# Redesigning a minibinder for a SUKH-3 domain protein

The target was a SUKH-3 domain containing protein from Pseudonocardiaceae.

Target sequence: MTGFSAEVEHVLRSSGWEPGRQVDSAAWRDALEADGLVHMHEAADRFLAEFGGLRVNLSGGGVSRAQEPFELNPADVESETDRFADWGAHLGMNLFPIGELDRGRYFLGIAESAEIVLVETWVASFGTGDAALEKPILGVAPQVISESS

Starting binder: SIDEDKIIKKLKDPKNRKKAKTLVKILKAIAEYALSPEFQALKAKGDPGVGKRLANAYNYSKKQLEDLFISDDPELLYVVERIDDNFDYYIRR

Predicted complex (target, then binder):
């Protein structure tokens, strides 16, 4: 049983997802952990096993922000492990990169708690679980939780 | 475009070239968004945070790119000025 709304489930299935999807996350773990700055914790591993590799192509007005395309591919974020480690230290969170939003304007990360975040020169939260993944699909703005001044 | 590829090739370290590609991608995405109807509508609403966050993200990535070239070879500082001119052109439009 999925926790996704029918609209979100339709988008995910159109992008290549189905219930029970399992992909191998080992190559992402090896690549992203190579510099010792981030660790693929259990929440990251579970998320990427189910959703890793999906490319979600969207546009539209959204609920509270524009719907923007995103890709759940840690390989796109290999050069930014220092950014995630620095934010993780600042926030007291164990963050792992999981992709990019709006063709690279933002990075996506996941905390050990399964909280999904946007990472830039600020960090914003979509919350946890399936509900968090629904928000970028529906165009729901995340909540800014920290900014560099 | 083609000038960006030539500029990135001046970096000797493959890790630095990969980082530079990411930073250029970010700067291009910011420039494109700055011209978008979505951003112009947000600006018209007068939300002071949206412009500040976009400018901060731009300046951060530009600073990182500049630092990357200088750390690779201090004589490459002139290269960053050419990259900056290209992105200033897009943003000022």
């Amino acid at each position: 049983m999925t926790g996704f709304s029918a609209e979100v489930e339709h988008v995910l299935r159109s992008s290549g997802w189905e219930p029970g999807r399992q992909v191998d996350s080992a190559a992402w773990r090896d690549a992203l952990e190579a510099d010792g700055l981030v660790h693929m914790h259990e929440a990251a591993d579970r998320f990427l096993a189910e959703f890793g590799g999906l490319r979600v192509n969207l546009s539209g007005g959204g609920v509270s922000r524009a719907q923007e395309p995103f890709e759940l591919n840690p390989a796109d974020v290999e050069s930014e492990t220092d950014r995630f480690a620095d934010w993780g230290a600042h926030l007291g969170m164990n963050l792992f990169p999981i992709g990019e939003l709006d063709r690279g304007r933002y990075f996506l990360g996941i905390a050990e708690s399964a909280e999904i975040v946007l990472v830039e020169t600020w960090v914003a939260s979509f919350g946890t679980g399936d509900a968090a993944l629904e928000k970028p699909i529906l165009g729901v703005a995340p909540q800014v939780i920290s900014e560099s001044s | 475009s083609i000038d960006e590829d030539k500029i990135i090739k001046k970096l000797k370290d493959p890790k630095n070239r990969k980082k530079a590609k990411t930073l250029v991608k970010i700067l291009k995405a910011i420039a494109e968004y700055a011209l978008s109807p979505e951003f112009q509508a947000l600006k018209a609403k007068g939300d002071p945070g949206v412009g500040k966050r976009l400018a901060n993200a731009y300046n951060y990535s530009k600073k990182q790119l500049e630092d990357l070239f200088i750390s690779d070879d201090p004589e490459l500082l002139y290269v960053v000025e050419r990259i900056d001119d290209n992105f200033d052109y897009y943003i000022r439009r």

All structures and binding effects here were computed rather than measured, and may be mistaken.

## The contact faces of helices 2 and 4

The first step, K19Q+K25D+E32Q, brought a predicted loss in affinity against the incumbent (the best design so far, initially the starting one). In binder helix 2, K19 had formed salt bridges with target E80 and D82 and a hydrogen bond to the S79 backbone. Binder K25 had paired with target E100, while E32 had no lasting partner. The variant could not be placed reliably, but stripping positive charge from a face that met acidic residues was a plausible cause.

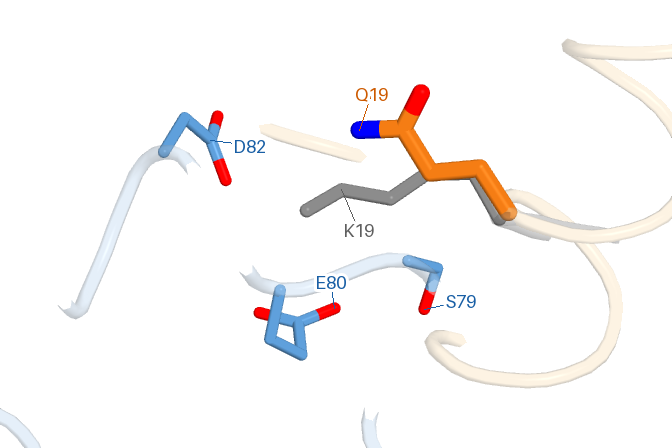
K19Q overlaid on the earlier pose near target S79, E80 and D82, with the old side chain gray, the new one orange and target residues blue. Throughout, dashed lines are the polar contacts of just the one model drawn; the description keeps to bonds found in a majority of the models.

It seemed from the prediction that K25L+I26T+Y60H bound less strongly than the incumbent. Besides removing the K25 salt bridge, it shrank binder I26, which had rested against target F107, and Y60 in helix 4, which had lain against target R83 and T121. With no dependable pose, the effects could not be separated.

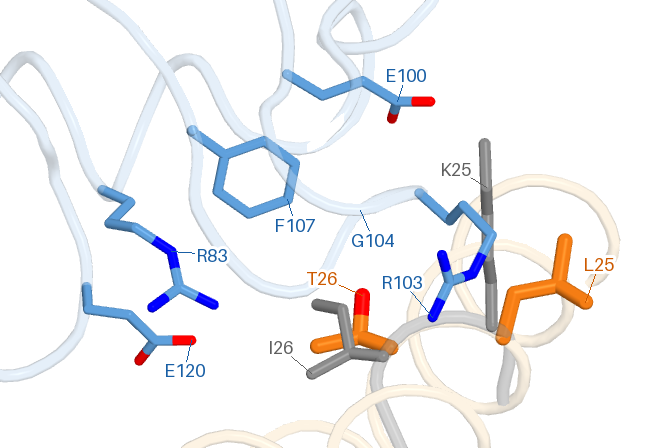
K25L and I26T overlaid on the earlier pose, near target E100, F107 and E120.

T22Q+A57N+Y60T compromised predicted affinity. Binder T22 had hydrogen-bonded to target S79 and nestled against E80, and A57 had just grazed target E120 and T121. Longer side chains may have crowded these sites, and threonine lacked the broad ring of Y60, but the modelled complex was too uncertain to tell.

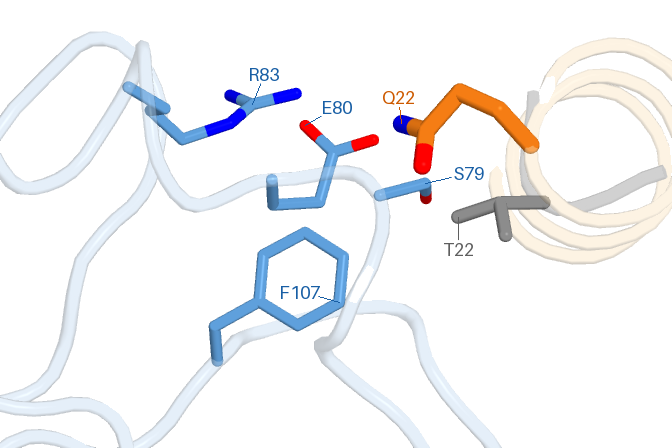
T22Q overlaid on the earlier pose, near target S79, E80 and F107.

## The periphery and the length of helix 2

G46N+A55I+S71V gave a probable improvement in modelled binding and became the incumbent. Binder position 46 lay in a loop, and 55 and 71 in helix 4. None kept a steady hold on the target before or after, so contacts did not explain the gain. An effect on the binder's own fold was conceivable.

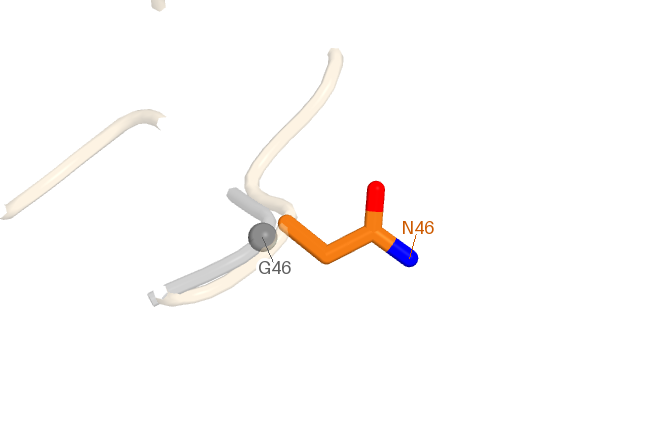
G46N, with no target residue close enough to draw.

Following I30P+Y33D+E38L, predicted binding was sharply reduced, and no credible pose emerged. Binder I30 and Y33 had both leaned on target R105, while E38 in helix 3 had sat near the like-charged target E68. Proline tends to break helices and aspartate offers no ring to cover an arginine, which may have outweighed any relief from removing E38.

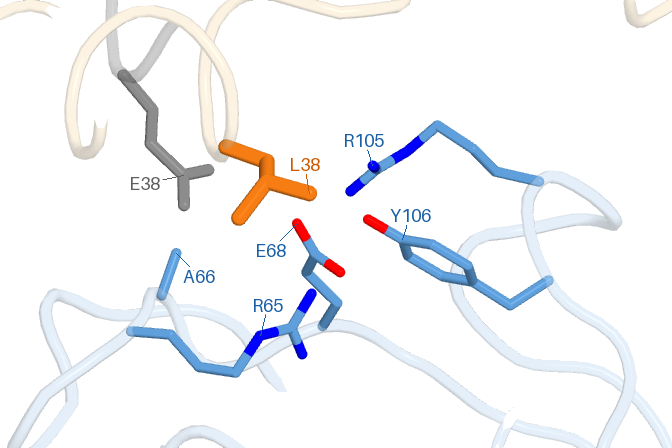
E38L overlaid on the earlier pose, near target A66, E68 and R105.

For the binder carrying K25Y+I26L+S61A, predicted association was strongly disfavored relative to the incumbent. The replacements removed the charge that met target E100, reshaped the side chain against target F107, and took a hydroxyl from helix 4 at the fringe of target R83. Although I26L and S61A looked conservative, the variant found no convincing placement, and no single cause could be identified.

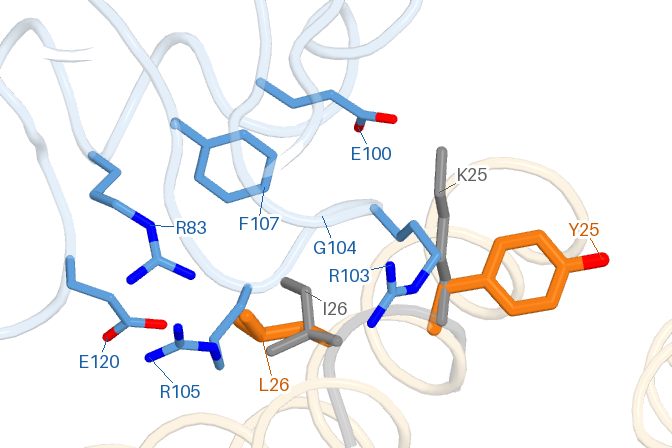
K25Y and I26L overlaid on the earlier pose, near target E100, R103 and F107.

Variant I26K, modelled against the target, showed a large gain in affinity and became the incumbent. Isoleucine had only touched target F107. Lysine kept that contact, lay against G104, hydrogen-bonded to the backbone of G104 and R105, and formed a salt bridge with E120. Binder K25 also settled against target R103. The site apparently suited a long hydrocarbon stem with a positive tip, which neither threonine nor leucine had offered.

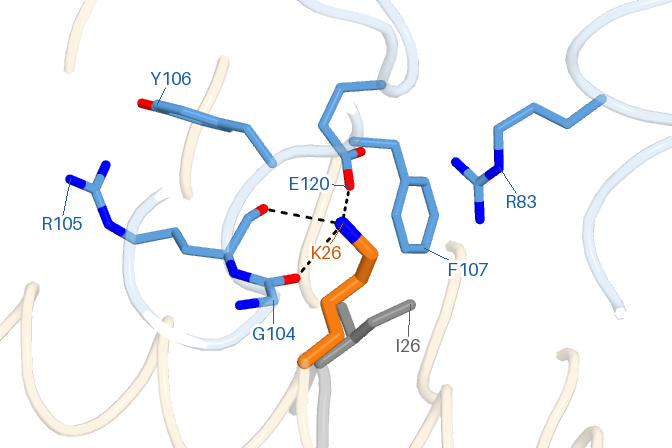
I26K among target G104, R105, F107 and E120.

K18N+K19N+Y33V appeared, in the prediction, to bind far less strongly than the incumbent. Binder K18 and K19 had formed salt bridges with target E78 and E80 respectively, and Y33 had covered target R105. No trustworthy pose remained. Short, neutral asparagines could not make those ion pairs and valine lacked the ring, so both ends of the helix's contact face may have loosened.

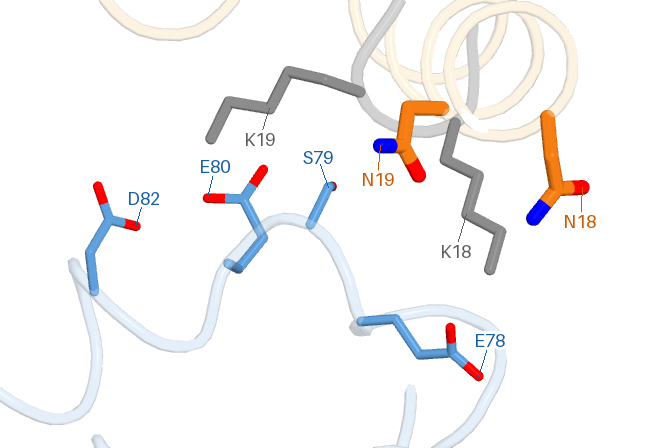
K18N and K19N beside target E78, S79, E80 and D82.

## Around the target's 100–107 segment, and farther afield

K25N spared predicted affinity, but the incumbent stayed, as it did after every tie. Binder K25 had paired with target E100 and rested against R103, whereas asparagine only brushed R103. Binder K26 also came near the like-charged target R83. The E100 salt bridge thus looked dispensable, at least with K26 present, a warning against blaming position 25 for the earlier losses.

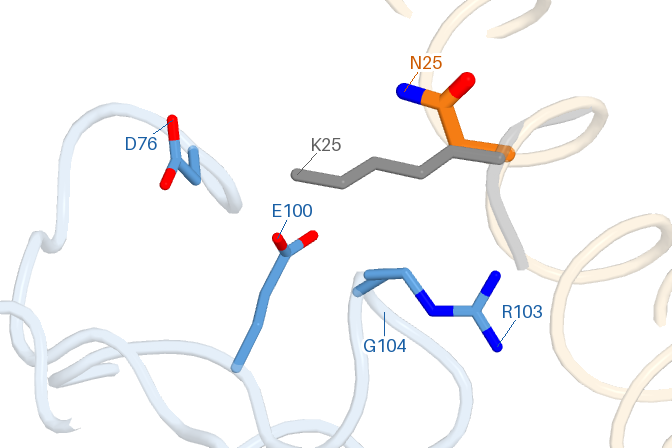
K25N near target E100, R103 and G104.

F87Y was a probable wash in the modelling. Neither ring, out in binder helix 6, made a persistent target contact. Binder K26 lost its packing against target G104, evidently at little cost.

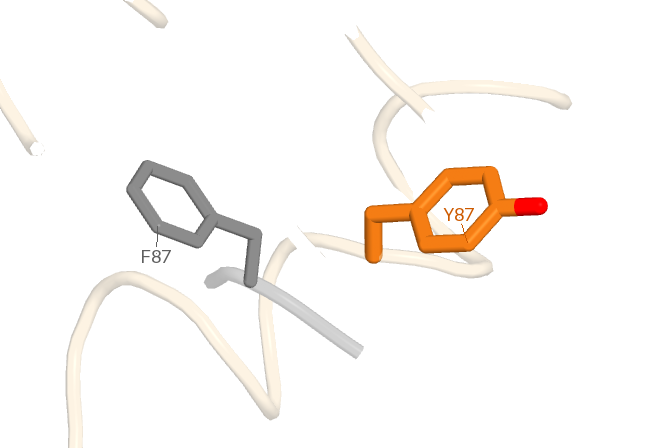
F87Y, with no target residue within drawing range.

After K25E+A29R+E38A, predicted binding was essentially unaltered. Binder position 25 again gave up target E100, and position 38 withdrew to a faint touch on target A66. Binder A29 had met only target R105. Arginine there spread across D102, R103 and R105 and formed a salt bridge with D102, but brought its charge close to both target arginines. Attraction and repulsion may have cancelled.

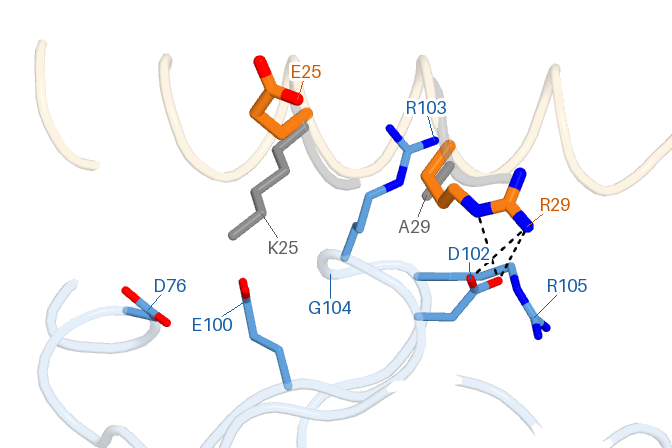
K25E and A29R near target E100, D102, R103 and R105.

## The target's 78–80 loop and the center of the site

With T22H, predicted association was heavily disfavored against the incumbent. Binder T22 had hydrogen-bonded to target S79 and fitted against E80 and F107. Histidine touched the same residues, but its hydrogen bond went to E80, and binder K19 lost its salt bridge to that glutamate. Binder K26 lost contact with target G104 and neared R83, though both shifts had occurred in neutral steps. The likelier cause was a bulky side chain upsetting the loop's polar contacts, consistent with the earlier loss involving glutamine.

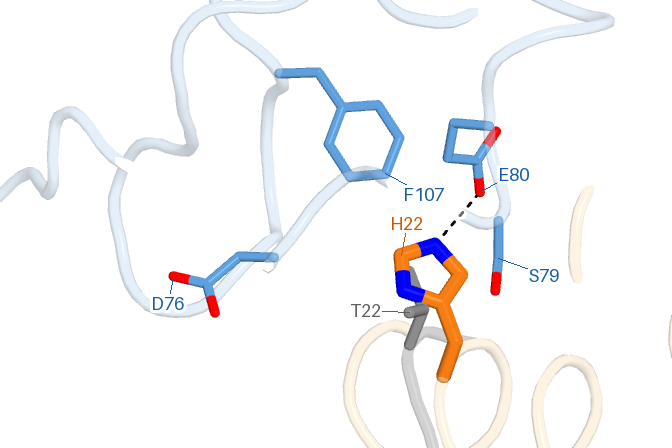
T22H among target S79, E80 and F107.

Variant K18R+K26E+A29G showed a large computed loss in affinity and had no reliable pose. K18R preserved the charge facing target E78, while A29G removed the methyl against target R105 and put a poor helix former in helix 2. K26E was the leading suspect, though not isolated, because it reversed the charge that had engaged target E120 and nearby backbone oxygens.

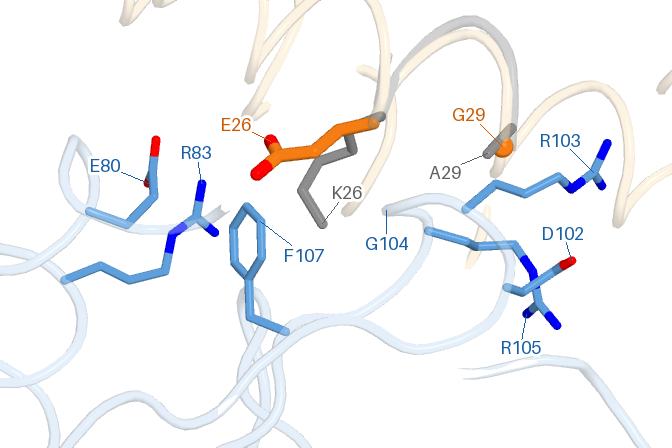
K26E and A29G overlaid on the earlier pose, near target G104, R105 and F107.

## The aromatic contacts and the edges of the site

It seemed from the model that Y60W bound about as strongly as the incumbent. Binder Y60 had touched target R83 and T121, and tryptophan retained only T121. Binder K26 again slipped off target G104. A large ring against T121 appeared sufficient; the smaller histidine and threonine had been tried only within losing combinations.

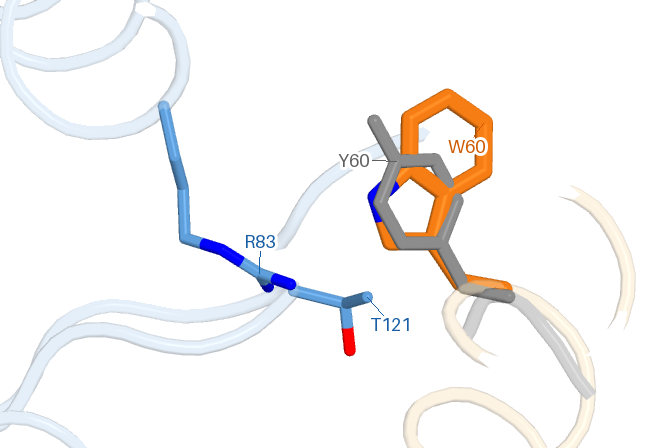
Y60W beside target R83 and T121.

Y33W left predicted affinity intact. Tryptophan lay against target R105 as tyrosine had. Binder S61 gained a hydrogen bond to target R83, while binder I30 and E38 parted from target R105 and A66 respectively. Either ring apparently served, in keeping with the affinity of aromatic faces for arginine, whereas aspartate and valine had both belonged to steep predicted losses.

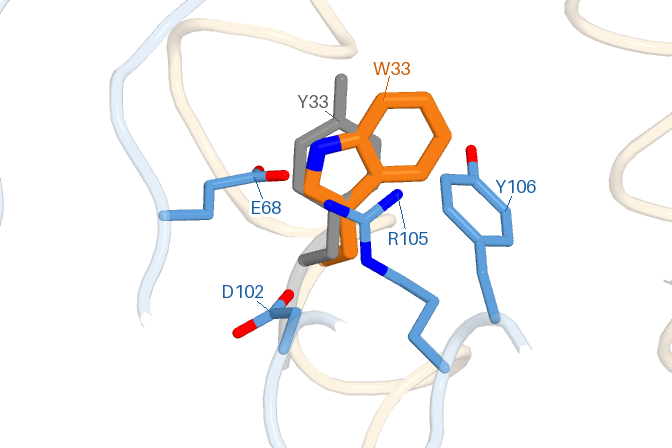
Y33W near target D102, R105 and Y106.

K21E+S36R+Q64E was a probable improvement in computed binding and became the incumbent. Binder position 21 had no steady target contact either way. In the loop after helix 2, S36 had also lacked a partner, but arginine formed salt bridges with target E68 and D102, despite the nearby R103 and R105. In helix 4, Q64 had only skimmed target R83, and glutamate paired with it.

Elsewhere, binder K19 closed against target E80 and approached R83. Binder K26 lost its hydrogen bond to target G104, E38 left target A66, and Y60 left target R83. The new ion pairs plausibly outweighed these losses, though no replacement could be credited alone.

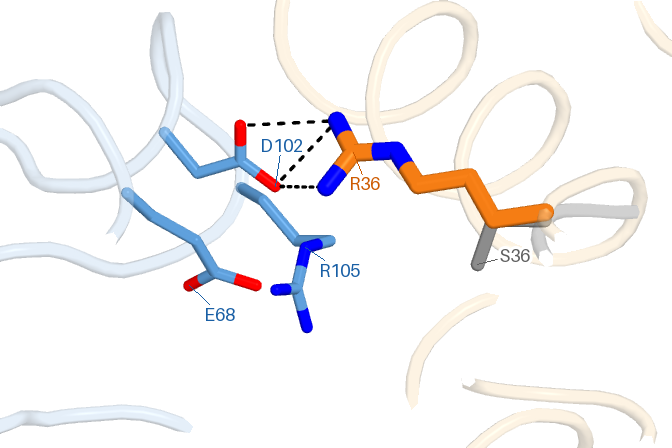
S36R near target E68, D102 and R105.

Following E75K, predicted binding was effectively unchanged. This position in binder helix 5 had no regular target contact with either charge, which probably explained the indifference.

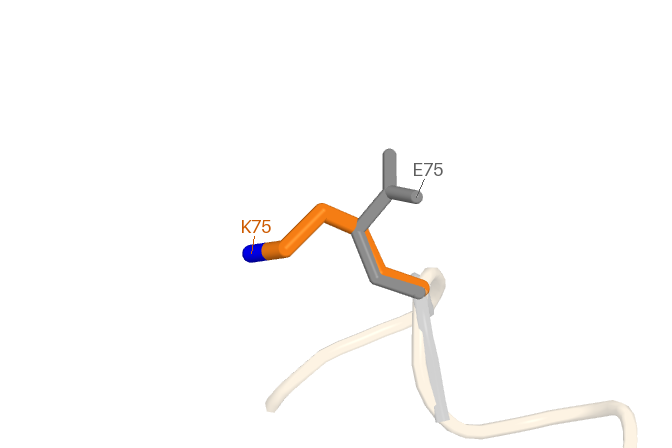
E75K, with no target residue near enough to draw.

## The interface as a whole

The best design carried I26K, G46N+A55I+S71V and K21E+S36R+Q64E. It had a confidently modelled interface and was predicted to bind far better than the start.

Final binder: SIDEDKIIKKLKDPKNRKKAETLVKKLKAIAEYALRPEFQALKAKNDPGVGKRLINAYNYSKKELEDLFIVDDPELLYVVERIDDNFDYYIRR

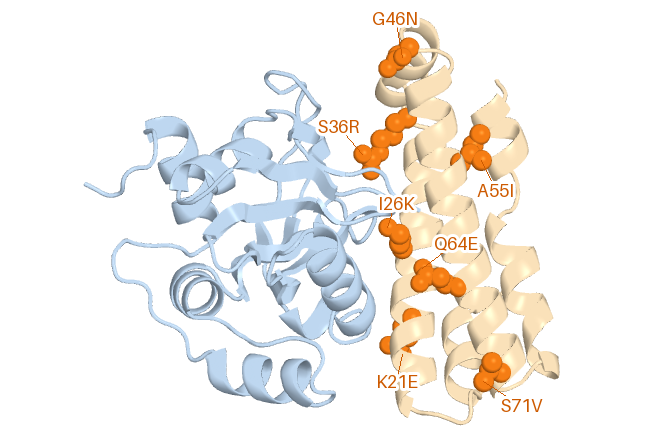
The final complex, with the target pale blue, the binder pale orange and side chains that differ from the start as orange spheres.

The predictions favored a binder anchored by helix 2. The clearest preference was lysine at binder position 26, with its stem against target F107 and its tip at E120 and the R105 backbone. Position 22 favored the small hydroxyl-bearing threonine beside target S79, and lysines at 18 and 19 matched the acidic target E78, E80 and D82. Binder A29, I30 and an aromatic ring at 33 covered target R105, while position 25 could forgo its charge.

At the edges, the predictions favored arginine at binder 36, facing target E68 and D102, together with glutamate at 64, facing target R83. Helix 4 also supplied a large ring at 60 and the hydrogen bond of N56, both to target T121. Binder R53, never varied, lay against target W122 and paired with E147.

The clearest thing to avoid was extra bulk at binder position 22. On the weaker evidence of combined replacements, the predictions also disfavored an acid at 26, neutralizing the lysines at 18 and 19, shrinking the rings at 33 or 60, and putting proline or glycine into helix 2.